# How an antibody Fv sits on a bacterial nuclease-domain protein

The starting design is an antibody Fv set against a predicted pPIWI-associating nuclease group 2 domain-containing protein from bacteria. Its heavy-chain CDRs span a helix, an acidic loop and neighbouring strands of the target, and CDR-L1 also meets that loop. All structures here are computed, and binding effects are judged from those models rather than measured.

Target: MDDKNRMLRRKIVVAVQATDYQDTQAWSDLDLLSTSTQIDTVETFENEIRFEGDQFQGPLTWYVVLRYGMNTDDPLETSESFPGTFHGRVVDSEPVIDDMTVDTSSFHGEIADHDASDF

Starting Fv: VH: QVQLVQSGAEVKKPGASVKVSCKASGYIFDWYSIHWVRQAPGQGLEWMGRINLSGGRTKYAPRLQDRVTMTRDTSTSTVYMELSSLRSEDTAVYYCARYRKSEGFDYWGQGTTVTVSS VL: DVVMTQSPLSLPVTLGQPASISCKSSQSLLRSNGENRLHWFQQRPGQSPRRLIYKASNRASGVPDRFSGSGSGTDFTLKISRVEAEDVGVYYCMQSFHIPYTFGQGTRLEIK

A model of the two together, with the target as the first chain:
């Protein structure tokens, strides 16, 4: 299948993989999940990237390591995945990632929303 | 065209609360966080906190976190900042600003003057 | 908190002459990807701040090329090559590396 934007889609995937994840909306939500959250990898879906003018957006999957009680007798480390999105703009034929999001509702369910409101 | 339009000036007594609104237009609301920054008369700028508009999660400056609440209404593309237990030192112009990843605040609201006097 | 220190705090300048503003942070603002999380804002009298420079050296859209930024780590400089009347106002540096984000005290630029 011929995709008119194949090169740009590949550049976007590279830009997503090179993004400073700690400066995104997604990081603030992931950091809350454990005492020492680590982003392991990010999976992108090149063919699902959508364009509107100079802007783009697409889905991604966060693969993270969640760590609890690392200074205790019973440390715990688990691997989790969460869906998310990225978006950005094209500047001089180069993609710029403007932000990334994550949906952690599967981890929190309804309980996490209750816990957030108790603050 | 990106715009952040804030609610009008407020005069309050000590101990009261104030709620300032910031209506965003010209972009996809959930794509960017909104931060609040205030400026006391003749003083510099103080970051108060931010709200992520995807999901509504907040982070506040530690010195204000027990008195500030930020919320959003995605149906009206509006962010609210509420400051409680007002003191005379809270007299300031309050700004909302849109944060662009790694690039700081690219758009600012016009500011809302809040005056706290007895 | 990261302390941001600007100098000078008051900067009278003759029209057409250069101006330079220093900003020093108490901690490095250089991320591992080589980006400095340091931004410059201008606030004209009676107006909201506007972004001039982001990531230490990148000029924001619509900002005249007489404005430039430089520096890395803890030491940063904003320069105006030829001051114009419209440049009157207060200039702030800000760091977005650590929460809470913090600003310098501001530098008031005036025409003498």
């Amino acid at each position: 299948m011929d995709d008119k934007n194949r090169m740009l889609r590949r550049k976007i995937v590279v830009a997503v993989q090179a993004t400073d994840y700690q400066d995104t909306q997604a990081w603030s939500d992931l950091d809350l999940l454990s005492t020492s959250t680590q982003i392991d990898t990010v999976e992108t879906f090149e063919n699902e990237i959508r364009f509107e003018g100079d802007q783009f957006q697409g889905p991604l999957t966060w693969y993270v390591v969640l760590r609890y009680g690392m200074n205790t007798d019973d440390p715990l480390e688990t691997s989790e995945s969460f869906p998310g999105t990225f978006h950005g703009r094209v500047v001089d034929s180069e993609p710029v990632i403007d932000d990334m999001t994550v949906d952690t509702s599967s981890f929190h369910g309804e309980i996490a929303d209750h816990d957030a409101s108790d603050f | 065209q990106v715009q952040l339009v804030q609610s009008g000036a407020e005069v309050k007594k000590p101990g009261a609360s104030v709620k300032v609104s910031c209506k965003a237009s010209g972009y996809i609301f959930d794509w960017y966080s909104i931060h609040w920054v205030r400026q006391a008369p003749g003083q510099g700028l103080e970051w108060m906190g931010r709200i992520n508009l995807s999901g509504g999660r907040t982070k506040y400056a530690p010195r204000l976190q027990d008195r500030v609440t930020m919320t959003r209404d995605t149906s009206t593309s509006t962010v609210y900042m509420e400051l409680s237990s007002l003191r005379s030192e809270d007299t300031a112009v309050y700004y909302c600003a849109r944060y662009r990843k790694s690039e700081g605040f690219d758009y600012w609201g016009q500011g809302t003057t809040v005056t706290v006097s007895s | 908190d990261v302390v941001m220190t600007q100098s000078p705090l008051s900067l009278p300048v003759t029209l057409g002459q250069p101006a330079s503003i220093s900003c020093k942070s108490s901690q490095s603002l250089l991320r591992s990807n080589g980006e400095n999380r340091l931004h410059w804002f201008q606030q004209r009298p009676g107006q909201s701040p506007r972004r001039l420079i982001y990531k230490a050296s990148n000029r924001a859209s619509g900002v005249p090329d007489r404005f430039s930024g430089s520096g890395s780590g803890t030491d940063f400089t904003l320069k105006i090559s030829r001051v114009e009347a419209e440049d009157v106002g207060v200039y702030y540096c800000m760091q977005s590396f650590h929460i809470p984000y913090t600003f310098g005290q501001g530098t008031r630029l005036e025409i003498k």

H: and L: mark the binder's heavy and light chains, and unprefixed residues belong to the target. Numbering is sequential along each chain. Each trial mutates the parent sequence, meaning the best design so far.

## CDR-H3 between the acidic loop and the strands

Trial 1, H:p.Arg50Ser/H:p.Glu103Tyr, replaces an arginine hydrogen-bonded to Ser28 and a glutamate salt-bridged to Arg89. The variant is predicted to engage the target far less strongly than the parent sequence. No reliable pose emerges, and either mutation could be responsible.

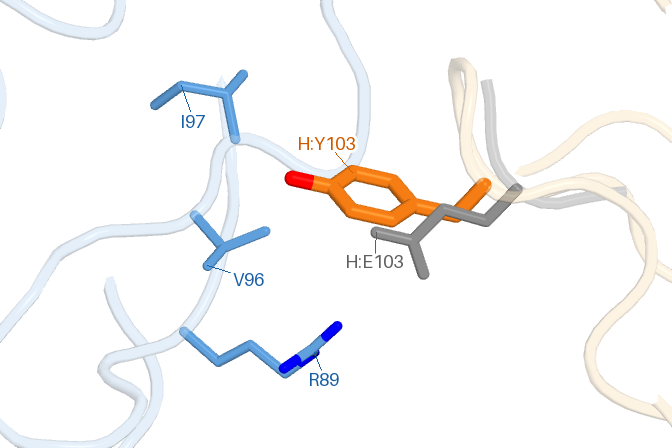
H:p.Glu103Tyr beside Arg89, Val96 and Ile97, with the old side chain gray, the new one orange and target residues blue. The close-ups each come from a single predicted structure, whose polar contacts are dashed; the description keeps to bonds found in a majority of the models.

Trial 2, H:p.Lys101Phe, changes a lysine that lies against Thr19, Asp23, Thr24 and Ile97 and pairs backbone to backbone with Asp98. Compared with the parent sequence, it produces much looser predicted binding. Its placement is uncertain, but a rigid ring may fit poorly in this largely polar spot.

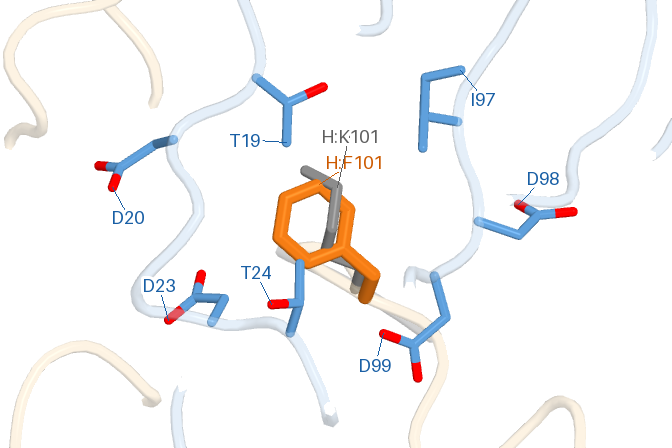
H:p.Lys101Phe among Thr19, Asp23, Thr24, Ile97 and Asp98.

Trial 3, H:p.Glu103Leu, changes only the salt-bridge partner of Arg89. The computed verdict is a probable large impairment. There is no dependable structure to inspect, though leucine's inability to pair with a positive charge is a likely cause.

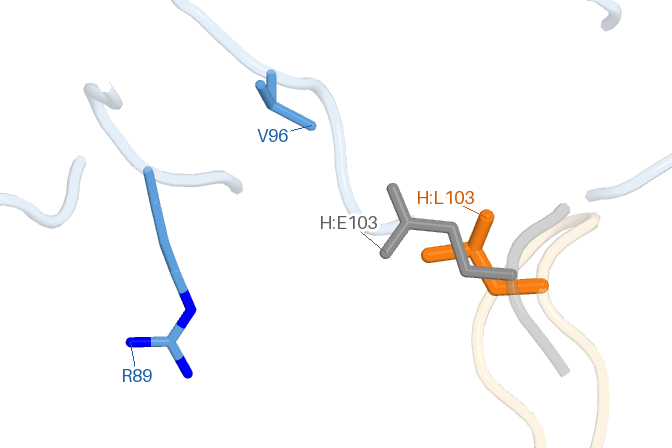
H:p.Glu103Leu near Arg89 and Val96.

Trial 4 is H:p.Tyr99Trp/H:p.Arg100His. The tyrosine touches and hydrogen-bonds Asp23, while the arginine salt-bridges Asp98 and rests against the like-charged Arg89. This variant is expected to engage less strongly than the parent sequence. Its contacts are unresolved, but losing the hydroxyl or the charge could matter.

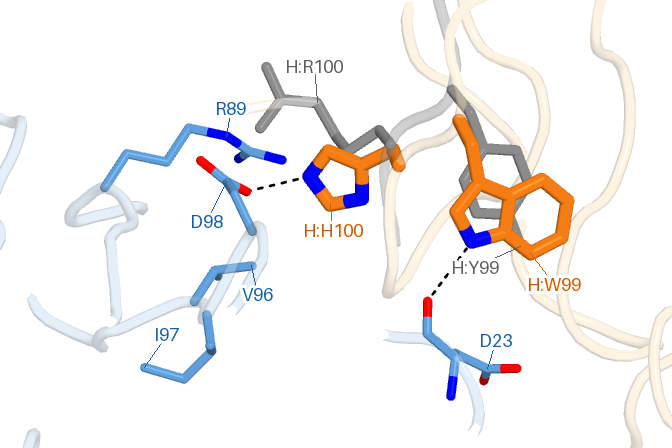
H:p.Tyr99Trp/H:p.Arg100His with Asp23, Arg89 and Asp98.

Trial 5, H:p.Asp30Val/H:p.Ser102Tyr, alters residues whose backbones hydrogen-bond Gln25 and Asp23, respectively. Modelled binding is much looser than for the parent sequence, with no trustworthy pose. Backbone bonds need close approach, which a branched or bulky side chain might disturb.

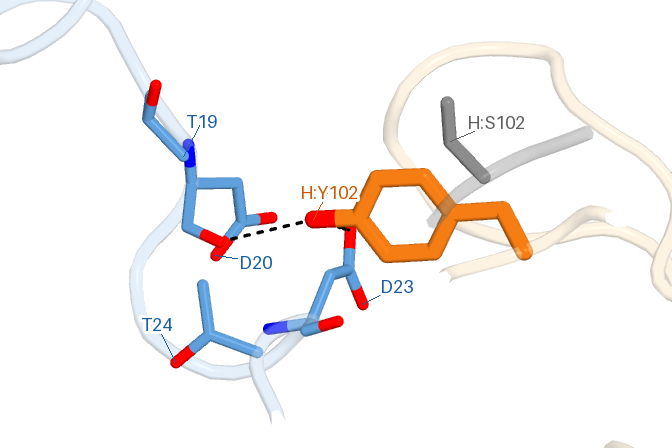
H:p.Ser102Tyr beside Thr19, Asp20, Asp23 and Thr24.

## CDR-H1, CDR-H3 and CDR-L1 around the acidic loop

Trial 6, H:p.Ser33Lys, lengthens a side chain that only grazes Gln25 and Asp99. The prediction is a probable improvement, and this becomes the parent sequence. The lysine hydrogen-bonds the Asp23 backbone and lies along Thr24 and Gln25, so reaching the acidic loop plausibly helps. Other contacts shift too, with H:Arg57 losing its bond to His108.

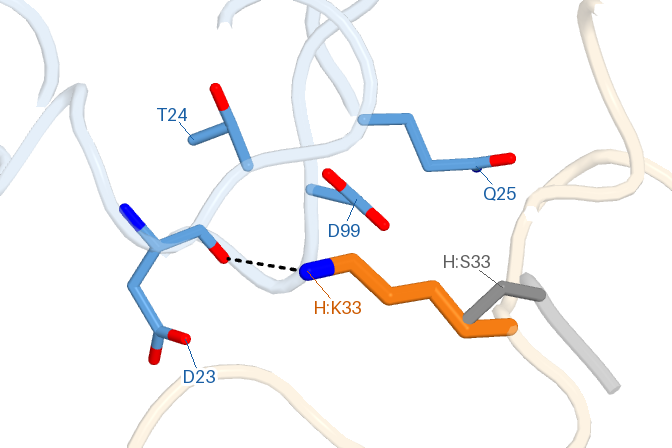
H:p.Ser33Lys with Asp23, Thr24, Gln25 and Asp99.

Trial 7, H:p.Lys33Gly/H:p.Arg100Trp, removes that lysine and the arginine bridging to Asp98. The variant is predicted to engage far less strongly than the parent sequence. It cannot be placed reliably, but shedding positive charge against an acidic surface is a reasonable suspect, as is tryptophan's bulk.

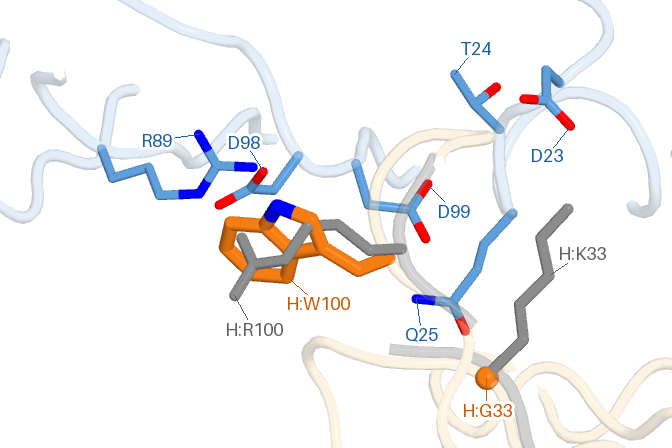
H:p.Lys33Gly/H:p.Arg100Trp overlaid on the parent's pose, near Asp23, Gln25, Arg89 and Asp98.

Trial 8 is H:p.Trp31Asp/L:p.Arg31Phe. The tryptophan covers Gln57 and His87, with backbone bonds to Gln25 and His87, and the arginine pairs with Asp20. Against the parent sequence, the pair produces much looser computed binding. No clear pose results, and lost aromatic packing or the lost salt bridge could each explain it.

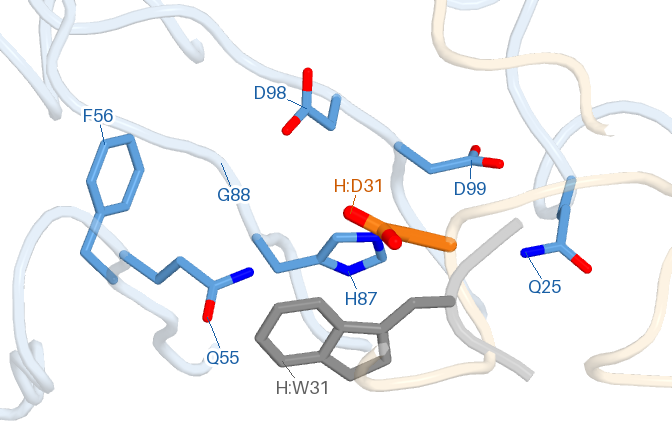
H:p.Trp31Asp overlaid on the parent's pose, near Gln25, Gln55, His87 and Asp98.

Trial 9, H:p.Arg100Ser/H:p.Ser102Gly, trims the arginine between Arg89 and Asp98 and the serine whose backbone bonds Asp23. Modelling indicates a probable large impairment. The geometry is uncertain, though smaller residues, especially glycine, may leave CDR-H3 too flexible.

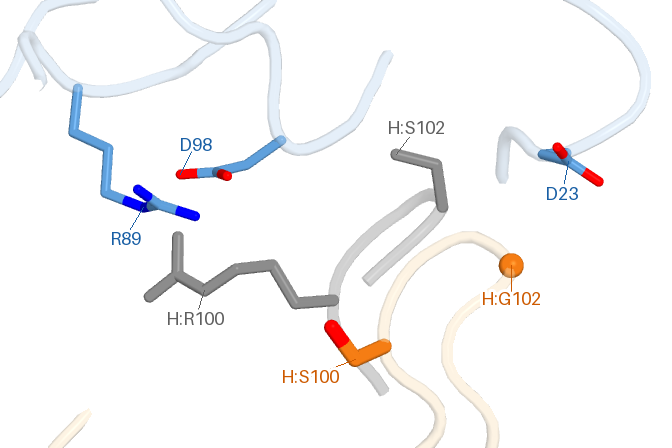
H:p.Arg100Ser/H:p.Ser102Gly beside Asp23, Arg89 and Asp98.

Trial 10 is H:p.Lys101Ala/L:p.Arg37Gln. The lysine contacts Thr19, Asp23, Ile97 and Asp98, and the arginine salt-bridges Asp20 and Asp23. The variant is expected to engage far less strongly than the parent sequence. With no credible pose, the simplest inference is that the acidic loop loses too much countercharge.

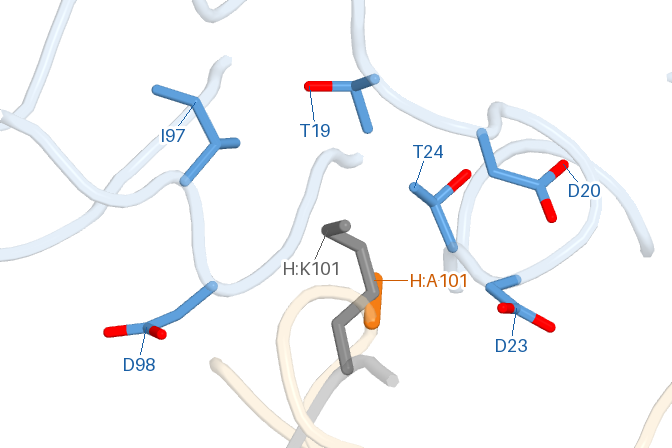
H:p.Lys101Ala among Thr19, Asp23, Ile97 and Asp98.

Trial 11, H:p.Tyr32Phe/L:p.Arg37Lys, takes the hydroxyl off a ring resting on Asp98 and swaps the cation facing Asp20 and Asp23. Predicted binding is tighter than for the parent sequence, and both mutations carry forward. L:Lys37 keeps the salt bridges and nestles against both aspartates, L:Arg31 and L:Asn33 close in on Asp20, and H:Phe32 only brushes the target. A snugger light-chain fit may be the reason, although neither mutation is tested alone.

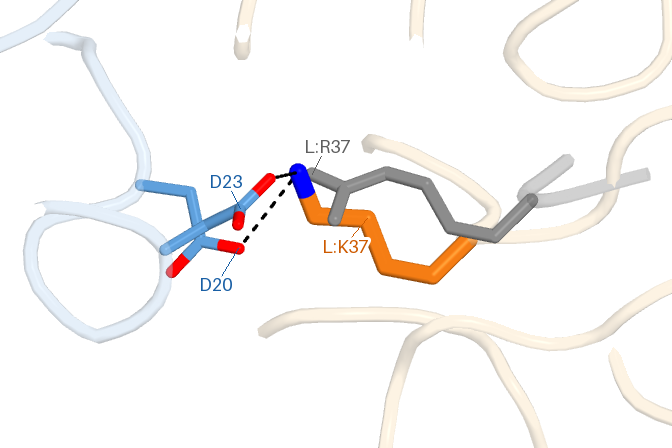
L:p.Arg37Lys facing Asp20 and Asp23.

## CDR-H2 and the helix

Trial 12 is H:p.Arg57Ala/L:p.Asn33Tyr. The arginine lies across Ser28 and Leu32 and salt-bridges Asp29, while the asparagine bonds the Ala18 backbone and touches Asp20. The computed result is a probable large impairment. H:Ala57 hardly reaches the helix, L:Tyr33 bonds Asp20 instead of Ala18, and H:Asn52 loses its bond to Ser28. Reduced contact with the helix likely contributes.

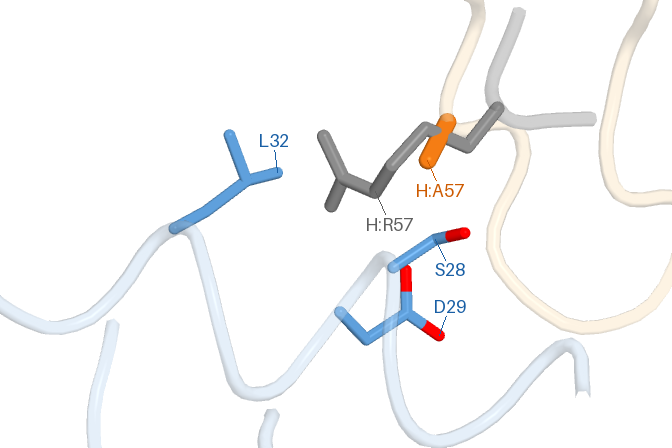
H:p.Arg57Ala beside Ser28, Asp29 and Leu32.

Trial 13 is H:p.Asn52Asp/H:p.Ser54Gly. The asparagine hydrogen-bonds Ser28 and the Gln25 backbone, and the serine's backbone bonds Gln25. The variant is predicted to engage far less strongly than the parent sequence. Most contacts survive, but H:Asp52 lacks the bond to the Gln25 backbone. Trading an amide donor for negative charge near Asp29 may be costly, and glycine could also loosen the loop.

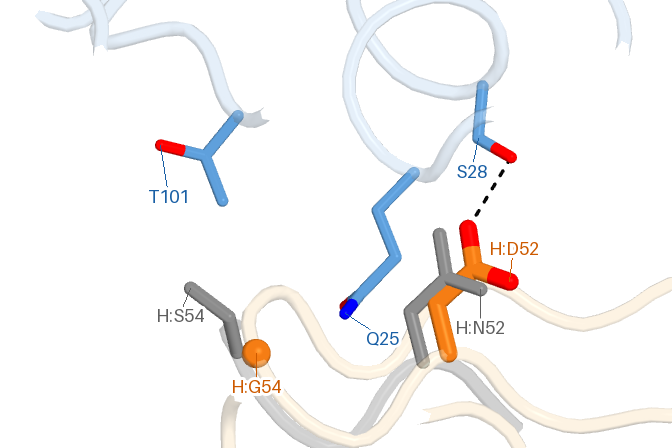
H:p.Asn52Asp/H:p.Ser54Gly with Gln25, Ser28 and Thr101.

Trial 14, H:p.Lys33Ser/H:p.Leu53Thr, replaces a lysine that now salt-bridges Asp23 and touches Gln25, plus a leucine whose backbone bonds Gln25. It produces tighter modelled binding than the parent sequence, and both mutations are kept. H:Ser33 still touches Gln25 and H:Thr53 retains the backbone bond. These contacts do not explain the gain, but the lysine appears dispensable in this background.

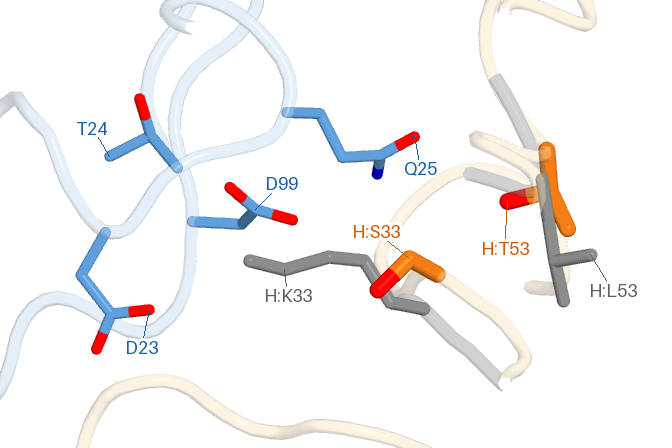
H:p.Lys33Ser/H:p.Leu53Thr near Asp23, Thr24, Gln25 and Asp99.

## The Asp98 strand and its surroundings

Trial 15 is H:p.Thr58Pro/H:p.Lys101Ala. The threonine has no consistent target contact, while the lysine hydrogen-bonds Thr19 and lies against Asp23, Thr24, Ile97 and Asp98. The prediction is a probable improvement, so this becomes the parent sequence. H:Ala101 preserves the backbone pairing with Asp98, H:Asn52 gains a bond to Asp29, and H:Ser54 meets Thr101. Proline may help by stiffening CDR-H2. Alanine's acceptability here points toward L:p.Arg37Gln as the problem in trial 10, though the backgrounds differ.

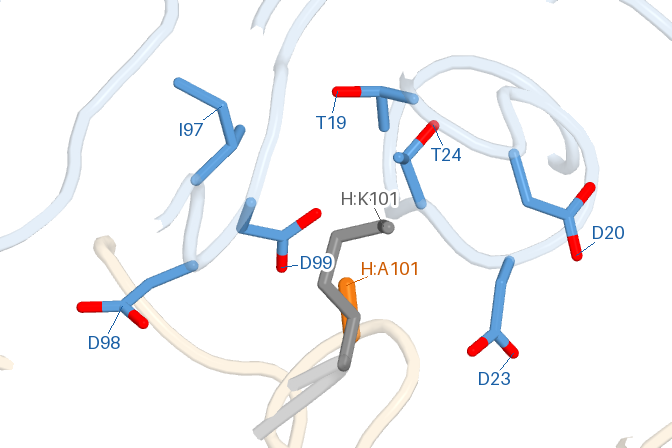
H:p.Lys101Ala with Thr19, Asp23, Thr24, Ile97 and Asp98.

Trial 16, H:p.Arg100Asn, changes the arginine that bridges to Asp98 alongside Arg89. The variant is expected to engage about as strongly as the parent sequence, which stays unchanged. H:Asn100 hydrogen-bonds Asp98, and H:Ser102 gains a bond to the Ile97 backbone. These bonds and reduced repulsion from Arg89 may offset the lost salt bridge.

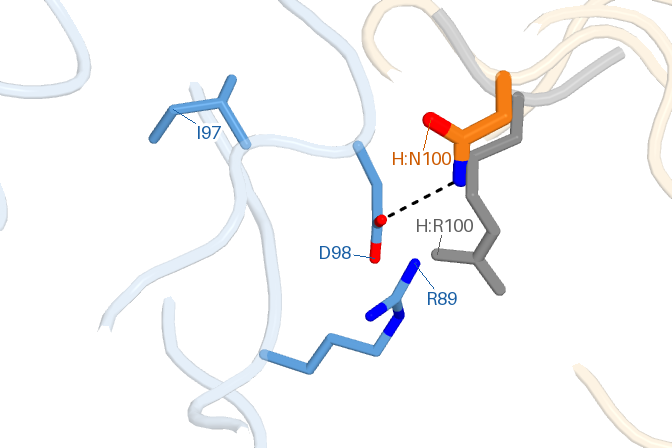
H:p.Arg100Asn beside Arg89, Ile97 and Asp98.

Trial 17, H:p.Phe32Met/L:p.Lys37Arg, replaces the ring now resting on Asp98 and the lysine paired with Asp20 and Asp23. Predicted binding is much looser than for the parent sequence. Both new residues keep those contacts, while L:Asn33 stops packing against Asp20. So small a change hardly explains the drop, though ring shape or cation size may matter.

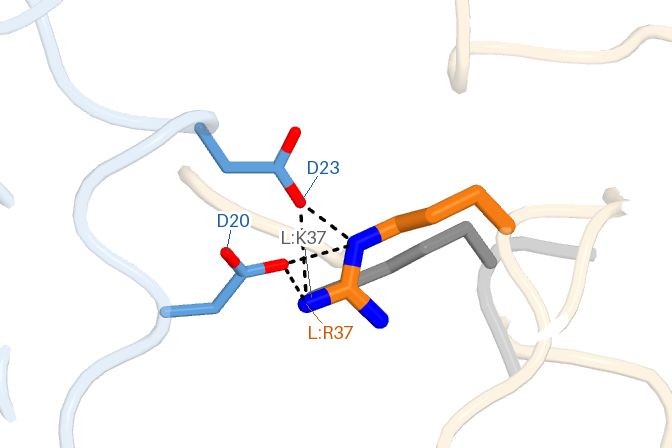
L:p.Lys37Arg facing Asp20 and Asp23.

## The whole interface

The best design is the trial 15 variant, predicted to bind far better than the start. Its net changes are H:p.Tyr32Phe/H:p.Leu53Thr/H:p.Thr58Pro/H:p.Lys101Ala/L:p.Arg37Lys.

Final Fv: VH: QVQLVQSGAEVKKPGASVKVSCKASGYIFDWFSIHWVRQAPGQGLEWMGRINTSGGRPKYAPRLQDRVTMTRDTSTSTVYMELSSLRSEDTAVYYCARYRASEGFDYWGQGTTVTVSS VL: DVVMTQSPLSLPVTLGQPASISCKSSQSLLRSNGENKLHWFQQRPGQSPRRLIYKASNRASGVPDRFSGSGSGTDFTLKISRVEAEDVGVYYCMQSFHIPYTFGQGTRLEIK

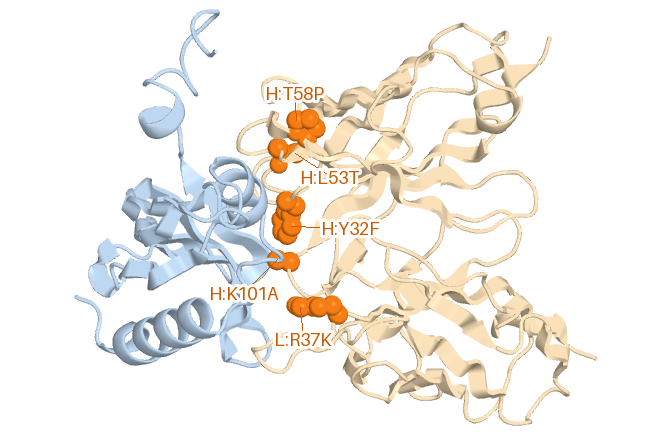
The final complex, with the target pale blue, the binder pale orange and side chains differing from the start as orange spheres.

The predictions favor matching charges: L:Arg31 and L:Lys37 at the loop bearing Asp20 and Asp23, and H:Glu103 opposite Arg89. Along the helix they favor hydrogen-bond donors, namely H:Arg50, H:Asn52 and H:Arg57. Aromatic H:Trp31 and H:Phe32 cover the strands, while H:Tyr99 bonds Asp23. Apart from the glutamate, these preferences rest on paired mutations and are less certain.

Within CDR-H3, the models accept arginine or asparagine at H:100 as a partner for Asp98, and alanine suffices at H:101, where the backbone makes the contact. They disfavor phenylalanine at H:101 and leucine at H:103. More tentatively, they argue against tyrosine or glycine at H:102, an acid at H:52, and removing the light chain's positive charges from the acidic loop.